# Mutating a minibinder against a GAT domain-containing protein

The target was a GAT domain-containing protein from *Nepenthes gracilis*.

Target sequence: MQASVGMPINALRRLDETTASEVESSSIESMRNVMDLLANMLQAIDPKNHMAVKDKVIVDLIDRCRANQTKLMQMLTTTVDEGLLALGLELNDALQCALDKHDAIRFVLSVGHAWML

Starting binder sequence: MESLEELADEVFEALRERVPDAERFRRRFRRFARLLRQFADDISFEAMLRLLRRVLILLGKRAGVPADEAREIVEREFRRFERRAA

The predicted pose of the binder on its target:
């Protein structure tokens, strides 16, 4: 009883009316928050500390963003909501941009080091 | 999955005269089709086709193609592709 008691009938009806698109939209928002944090950290990388892109927090955020892109693609294959499809494509473009920025920073820093030897 | 990129190119060619920035539009189509290939272990080819169809319709509409026209053109090209693959 305690595990299920306390939810009023209107709250139960509201949960029944919650669409898959509302759950998926909340998931997209959560994924965007992780991507935004990564983008902010990449923008803050100190040019004097070019190894900072290998920081454990940045590596973790990259891994999470890549995993989120996979989850996003799987979600988009099953959604019937055109609005959610549009939001997901916008998030996917932003995710790819952040991941490309990370890769570009590592390349530039690697080339810069090689030429300074 | 060069076949997905080829299908995206065929849809682009059918929509080309209806979009104002044809080269940017073509690059976006191809980029999305190429990206889908990266998920071949996680997404079936049939699901990729369904998603690509819906995305190309959406991108066409966002580029200024009327919704009914974008759907008609994309679905026509997908029917042609599916007949060739049969």
């Amino acid at each position: 009883m305690q595990a299920s008691v306390g939810m009023p009938i209107n709250a139960l009806r509201r949960l029944d009316e919650t669409t898959a698109s509302e759950v998926e939209s909340s998931s997209i928002e959560s994924m965007r928050n992780v991507m935004d944090l990564l983008a902010n950290m990449l923008q803050a990388i100190d040019p004097k500390n070019h190894m900072a892109v290998k920081d454990k927090v940045i590596v973790d955020l990259i891994d999470r963003c890549r995993a989120n892109q996979t989850k996003l693609m799987q979600m988009l294959t099953t959604t019937v909501d055109e609005g959610l499809l549009a939001l997901g494509l916008e998030l996917n473009d932003a995710l790819q941009c952040a991941l490309d920025k990370h890769d570009a920073i590592r390349f530039v820093l690697s080339v810069g080091h090689a030429w300074m030897l | 999955m060069e076949s997905l990129e080829e299908l995206a190119d065929e849809v682009f060619e059918a929509l080309r005269e209806r979009v104002p920035d044809a080269e940017r539009f073509r690059r976006r189509f191809r980029r999305f089709a190429r990206l889908l290939r990266q998920f071949a272990d996680d997404i079936s080819f049939e699901a990729m086709l369904r998603l690509l169809r819906r995305v190309l319709i959406l991108l066409g509409k966002r580029a200024g193609v009327p919704a009914d026209e974008a759907r008609e053109i994309v679905e026509r090209e997908f029917r042609r592709f599916e007949r060739r693959a049969a």

All structures and outcomes below were predicted by a structural model, and none was verified by experiment.

## Round 1: L58M and K61E

Mutating the binder's third helix with L58M and K61E was predicted to impair binding. L58 had rested against the target's L85 and A86, and K61 had formed a salt bridge with its E82. The mutant could not be placed reliably, so its contacts were unknown. An acid facing E82 may have been repelled, but the methionine could also have contributed. The starting design remained the baseline.

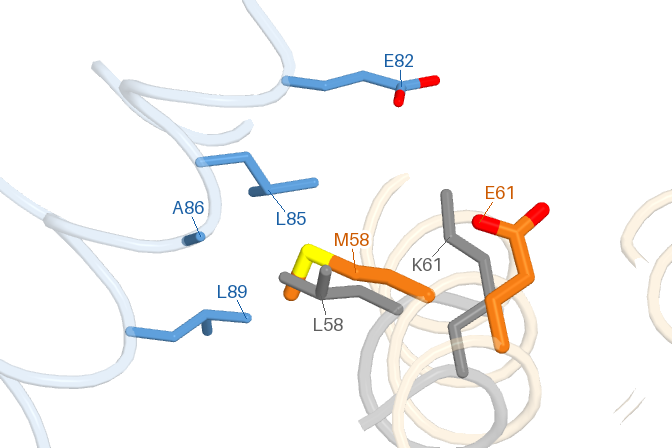
L58M and K61E beside target E82, L85, A86 and L89, with old side chains in gray, new ones in orange and target residues in blue. Here and below, any dashes link polar atoms that lie close in one sampled model; the text counts only contacts that most of the models share.

## Round 2: F39Y and V55L

With F39Y and V55L, the design scored far below the baseline and was dropped. F39, in the binder's second helix, had covered target Q69, T70 and M73, while V55 had met target L89. The model found no dependable arrangement for the new complex. Both side chains had grown, so crowding was possible, though no contacts could confirm it.

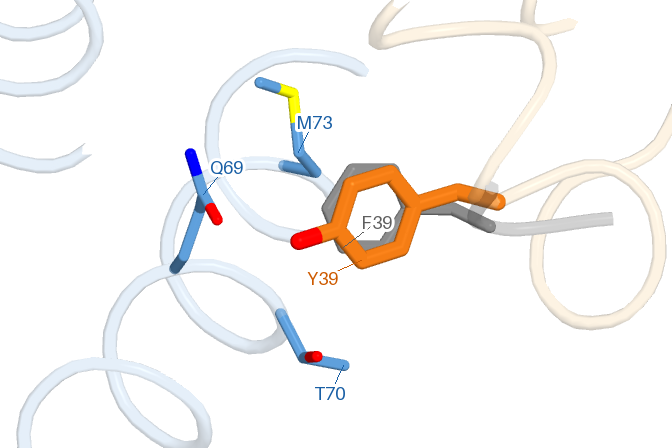
F39Y beside target Q69, T70 and M73.

## Round 3: L35Q and F39Y

Predicted affinity was far higher with L35Q and F39Y, and both entered the baseline. Q35 kept the leucine's contact with target M73 and added hydrogen bonds to target N92 and Q96. Y39 preserved the ring's packing and hydrogen-bonded to target Q69, while binder I43 gained contact with target Q74.

Both replacements apparently supplied partners for the target's amide side chains without giving up nonpolar contact. The presence of F39Y here also made V55L the likelier liability in round 2.

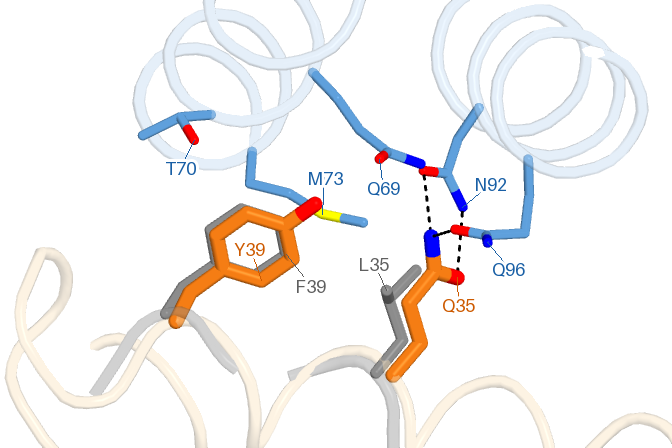
L35Q and F39Y among target Q69, T70, M73, N92 and Q96.

## Round 4: L58N and K61R

L58N and K61R made the design far less likely to bind, by the model, and were discarded. L58 had lain against target E82, L85 and A86, whereas N58 met L89 instead. R61 lost the salt bridge to E82, which paired with binder R54. Farther away, binder Y39 parted from target Q69, and binder D42 from target T70. A small polar amide was probably a poor cover for the nonpolar L85 and A86.

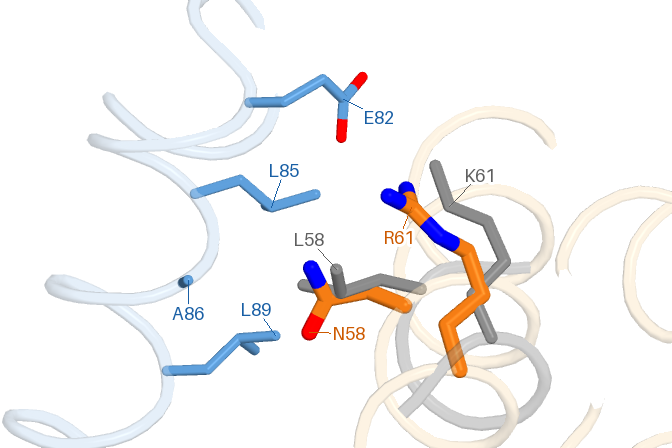
L58N and K61R with target E82, L85, A86 and L89.

## Round 5: Q35E and I43L

The Q35E and I43L mutant scored about level with the baseline, which was retained. E35 still hydrogen-bonded to target N92, but lost M73 and Q96 and sat near the like charge of target D93. In the binder's loop, L43 kept target Q74 and T77 but not M73. The contacts did not explain why these losses cost so little.

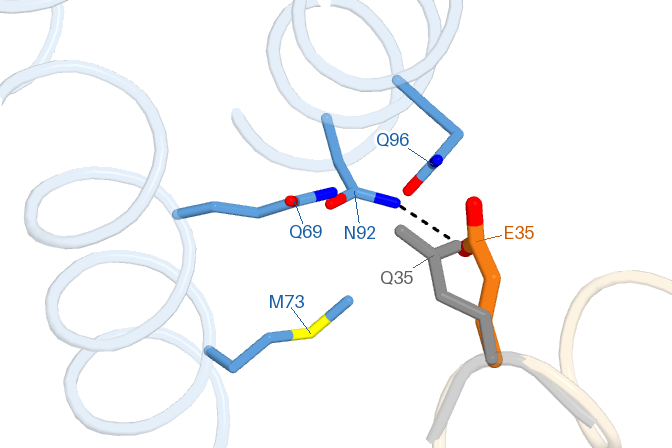
Q35E near target Q69, M73, N92 and Q96.

## Round 6: F32W and R54D

F32W with R54D was far inferior by the score and was not kept. W32 retained the phenylalanine's contacts with target M73 and L89 and also reached N92. R54 had hydrogen-bonded to the target backbone at L76 and T79 and leaned on L85; the short D54 only grazed T79 and L85. Aspartate cannot donate hydrogen bonds as arginine does and may have been unwelcome near the target's acidic D81 and E82, although the bulkier ring could have shared the blame.

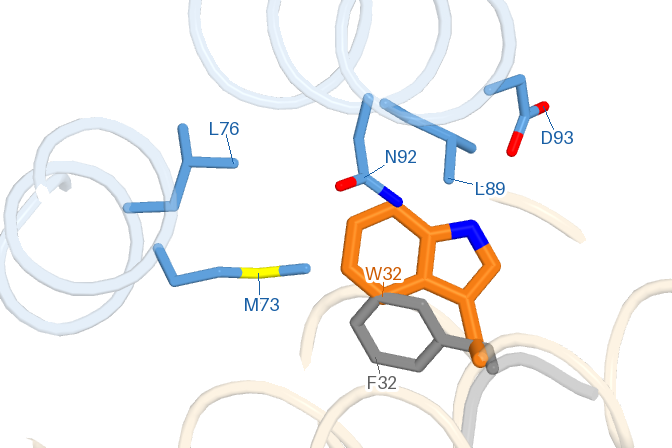
F32W amid target M73, L76, L89, N92 and D93.

## Round 7: F32H and R62Q

Together, F32H and R62Q were predicted to impair binding severely, so the baseline stood. Where F32 had fitted against target M73 and L89, H32 merely brushed L89, N92 and D93. Q62 lost the arginine's salt bridge to target E90, and the binder's loop lost its contacts with target T70 and Q74. Either the more polar ring or the missing charge could have been responsible.

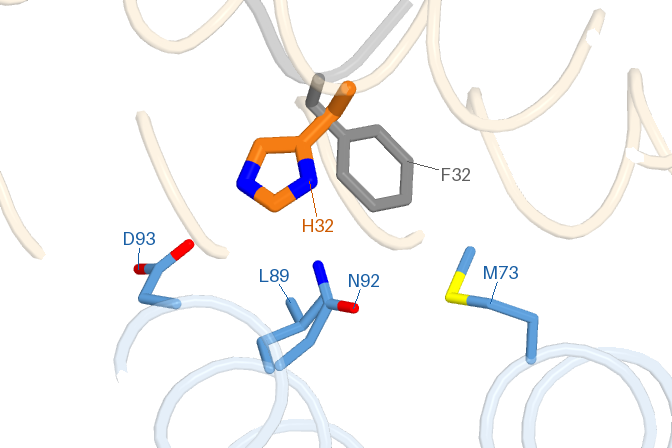
F32H with target M73, L89, N92 and D93.

## Round 8: Y39F and L51I

Y39F and L51I gave a much lower predicted affinity and were set aside. F39 still covered target Q69, T70 and M73, but had no hydroxyl to bond with Q69. I51 met target L76 and T77 just as leucine had, while binder I43 lost target Q74. The missing hydrogen bond was the most visible change, yet isoleucine branches closer to the backbone than leucine and may have fitted less well among the same neighbors.

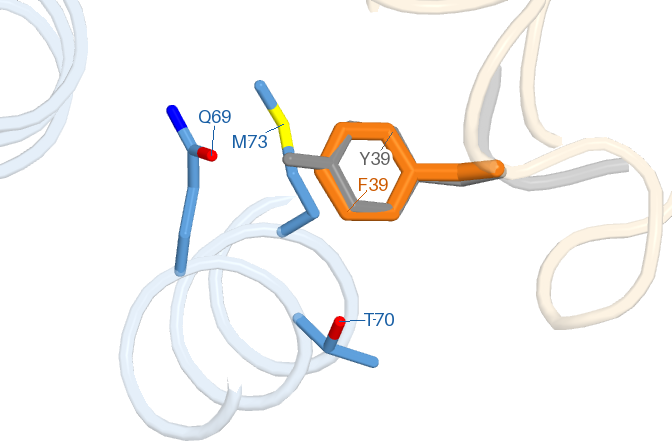
Y39F beside target Q69, T70 and M73.

## Round 9: A47S and R54Q

Predicted affinity was essentially unchanged by A47S and R54Q, and neither was adopted. S47 sat against target T77, as alanine had. Q54 gave up the hydrogen bonds to the target backbone and scarcely reached target L85. Binder R50, however, gained a bond to the backbone of target T77, perhaps compensating for the lost arginine.

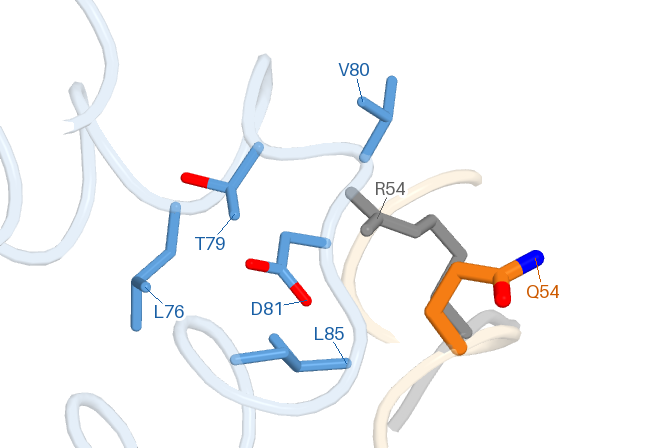
R54Q near target L76, T79, V80, D81 and L85.

## Round 10: Q35E and L36S

The design carrying Q35E and L36S scored below the baseline and went no further. E35 lost the glutamine's hold on target M73, N92 and Q96, and S36 lost the leucine's faint contact with M73. Since Q35E had been tolerated in round 5, suspicion fell on L36S, which may have removed nonpolar support for the binder's second helix.

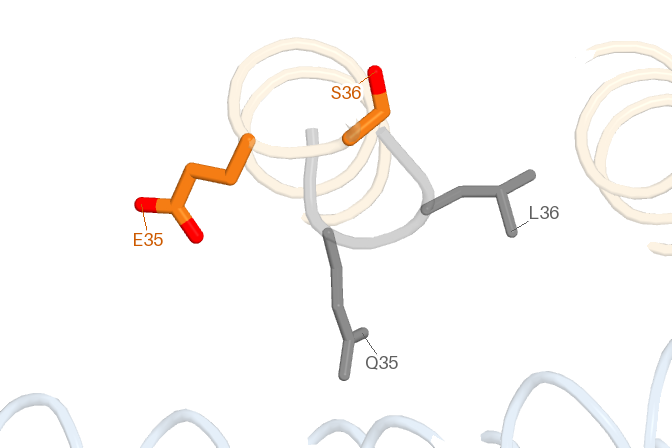
Q35E and L36S, with the old binder laid onto the new pose and no target residue close enough to draw.

## Round 11: Q35S and V55L

By the model, binding was far less likely after Q35S and V55L, and both were rejected. Q35 had engaged target M73, N92 and Q96, and V55 had met target L89, but the mutant had no trustworthy placement. Serine was probably too short to replace glutamine. V55L had also accompanied the uncertain placement in round 2, suggesting little room for a longer side chain.

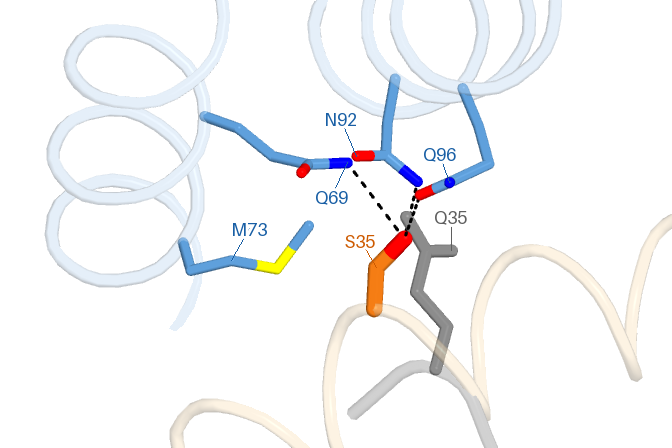
Q35S with target Q69, M73, N92 and Q96.

## Round 12: R54V and L58I

R54V and L58I scored far below the baseline, leaving it in place. The original residues had both touched target L85, with R54 also bonding to the target backbone and L58 reaching target E82 and A86. How the mutant would sit remained uncertain. Two β-branched residues a turn apart may have weakened the binder's third helix or reshaped its face.

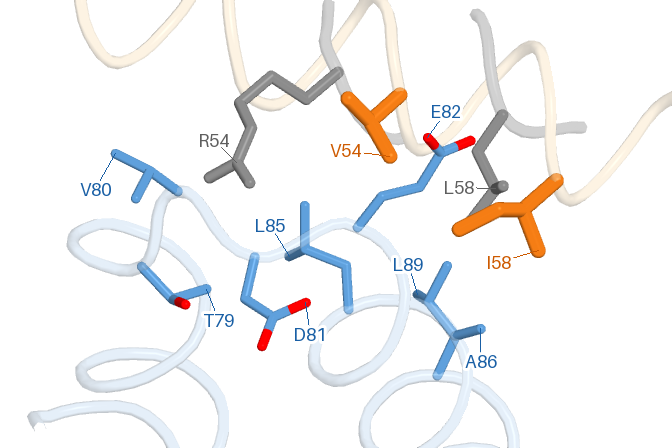
R54V and L58I near target T79, V80, D81, E82, L85, A86 and L89.

## Round 13: L36Y and R54K

Predicted affinity fell steeply with L36Y and R54K, and neither was carried forward. Y36 made no lasting target contact, where leucine had skimmed M73. K54 lost target L85 but hydrogen-bonded to the backbone of target L76, T77 and T79, and binder R31 gained a salt bridge with target D93. These contacts did not readily explain so large a fall; the tyrosine may have disturbed the binder's own packing.

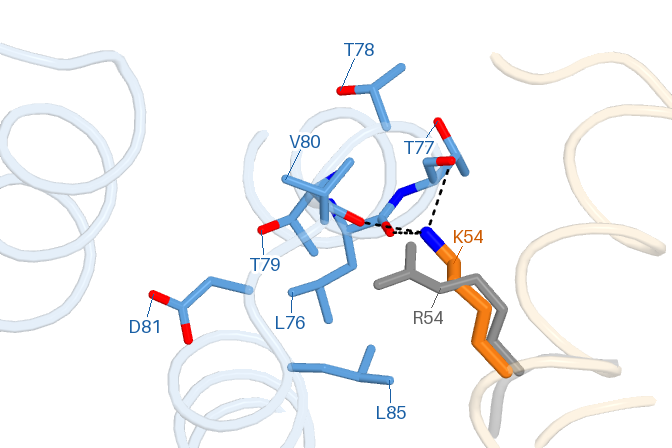
R54K alongside target L76 through D81 and L85.

## Round 14: V19L and R31A

The V19L and R31A mutant was superior by the score and became the baseline. Neither position, one in a binder loop and the other in its second helix, held a steady target contact before or after. Binder R54 even lost its bond to the backbone of target L76. The contacts thus left the gain unexplained, though alanine's preference for helices or better internal packing by leucine might have helped.

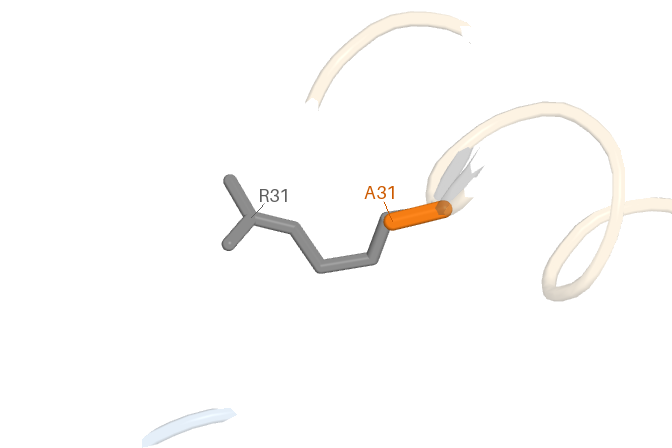
R31A, with no target residue close enough to draw.

## Round 15: Y39I and R54L

Y39I and R54L were predicted to impair binding greatly and were dropped. I39 kept target M73 but lost Q69 and T70, while L54 kept target L85 but could not bond to the T79 backbone. The binder shifted, separating its F32, D42 and I43 from target L89, T70 and M73, respectively. Removing a broad ring and a hydrogen-bonding arginine together probably loosened its positioning.

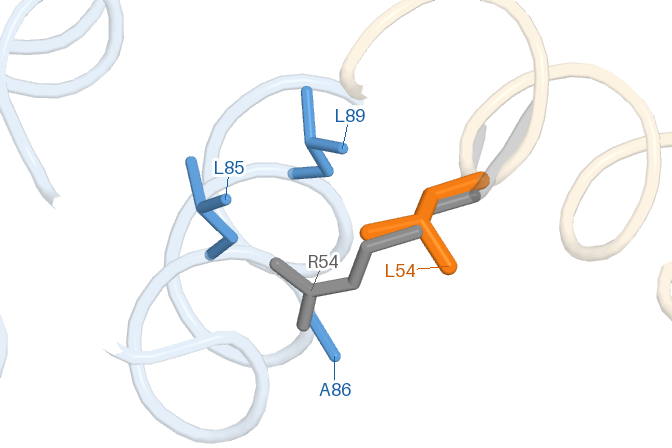
R54L near target L85, A86 and L89, with the old binder laid onto the new pose.

## Round 16: R37D and K61R

With R37D and K61R, the design was about as likely to bind as before, by the model, and the baseline stayed. Position 37 had no steady target contact in either form. R61 again lost target E82 to binder R54, and binder L58 slipped off target L85. The exchange of salt bridges seemed tolerable, pointing to L58N as the main problem in round 4.

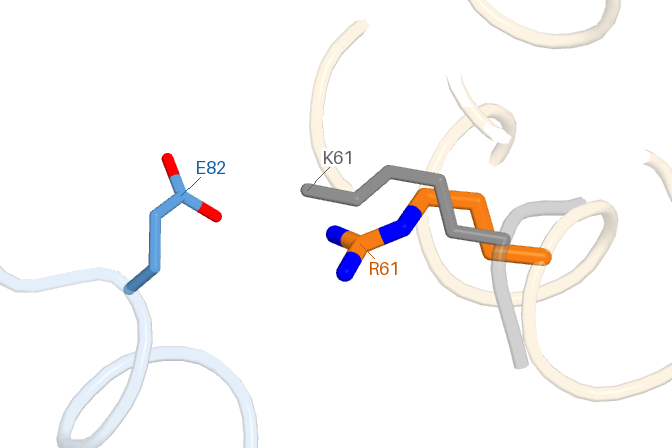
K61R and target E82.

## Round 17: Y39F and D42E

Y39F and D42E scored on a par with the baseline and did not replace it. F39 retained its packing but lost the bond to target Q69. E42 stayed against target T70 but lost the backbone hydrogen bond with target Q74. Unless E42 somehow compensated, the tyrosine hydroxyl was dispensable here, suggesting that L51I had mattered more in round 8, and L35Q more in round 3.

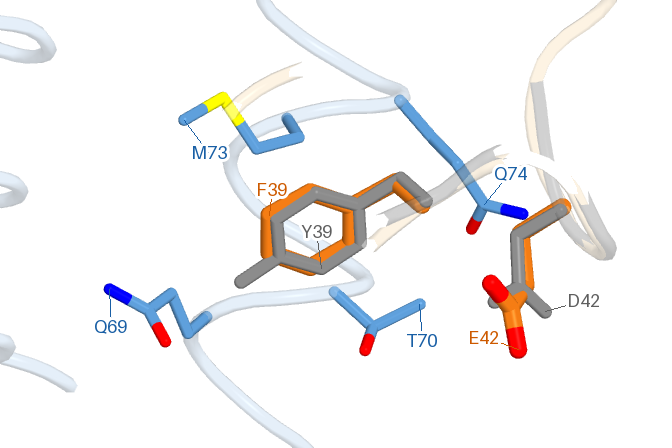
Y39F and D42E beside target Q69, T70, M73 and Q74.

## Round 18: A47L and L51A

By the score, A47L with L51A was far inferior, and the pair was discarded. L47 touched target T77, as alanine had. A51 also kept T77 but no longer reached target L76. Moving the bulk one turn along the helix apparently failed to replace what L51 had supplied, and may have crowded position 47.

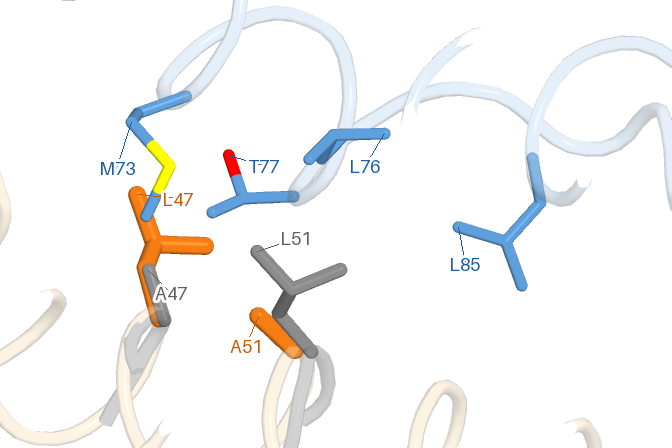
A47L and L51A among target M73, L76, T77 and L85.

## Round 19: A31R and Q35L

Restoring two starting residues through A31R and Q35L made predicted affinity far lower, and the baseline held. Like alanine, R31 had no stable target contact. L35 lost the packing against target M73 and only skimmed Q69, N92 and Q96, unable to form the glutamine's hydrogen bonds. This supported a polar residue at 35, although A31R may have added to the loss.

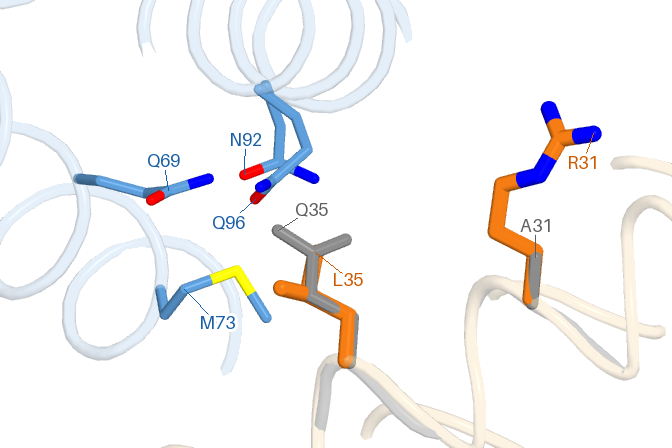
Q35L and A31R with target Q69, M73, N92 and Q96.

## The final design and what the target favors

The best design came from round 14. It carried V19L, R31A, L35Q and F39Y, scored far above the start and had a confidently predicted interface.

Final binder sequence: MESLEELADEVFEALRERLPDAERFRRRFRAFARQLRQYADDISFEAMLRLLRRVLILLGKRAGVPADEAREIVEREFRRFERRAA

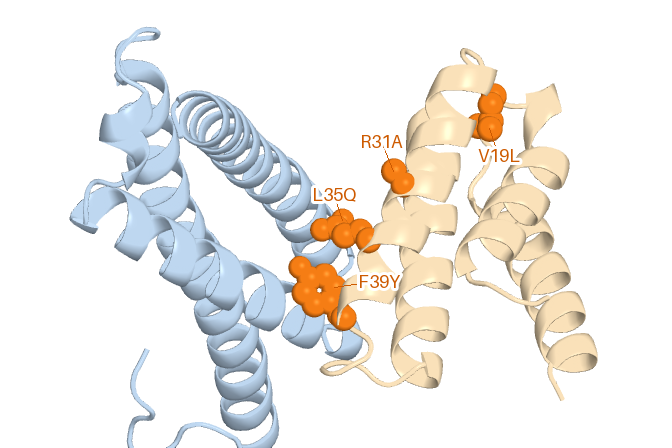
The whole final complex, with the target in pale blue, the binder in pale orange and side chains that differ from the start as orange spheres.

The predictions favored nonpolar cover for the target's M73, L76, L85 and L89, supplied by binder F32, I43, L51, V55, L58 and L59. Beside this patch, they favored a polar side chain at binder position 35 long enough to reach target N92 and Q96, as glutamine did. Position 39 suited an aromatic ring, either tyrosine or phenylalanine, over target Q69, T70 and M73, and position 47 suited a small residue against target T77.

Binder R28, K61 and R62 complemented the target's acidic D93, E82 and E90, respectively, while binder R54 bonded to the target backbone at T79. The contacts of K61 and R54 seemed replaceable in some designs where another binder arginine engaged the same region.

Because mutations came in pairs, individual liabilities remained inferences. The predictions argued against leucine or serine at binder position 35, replacing F32 or L36, reshaping L51, enlarging V55, making L58 polar, removing the ring at 39 or the charge at 62, and placing acids at 54 or 61.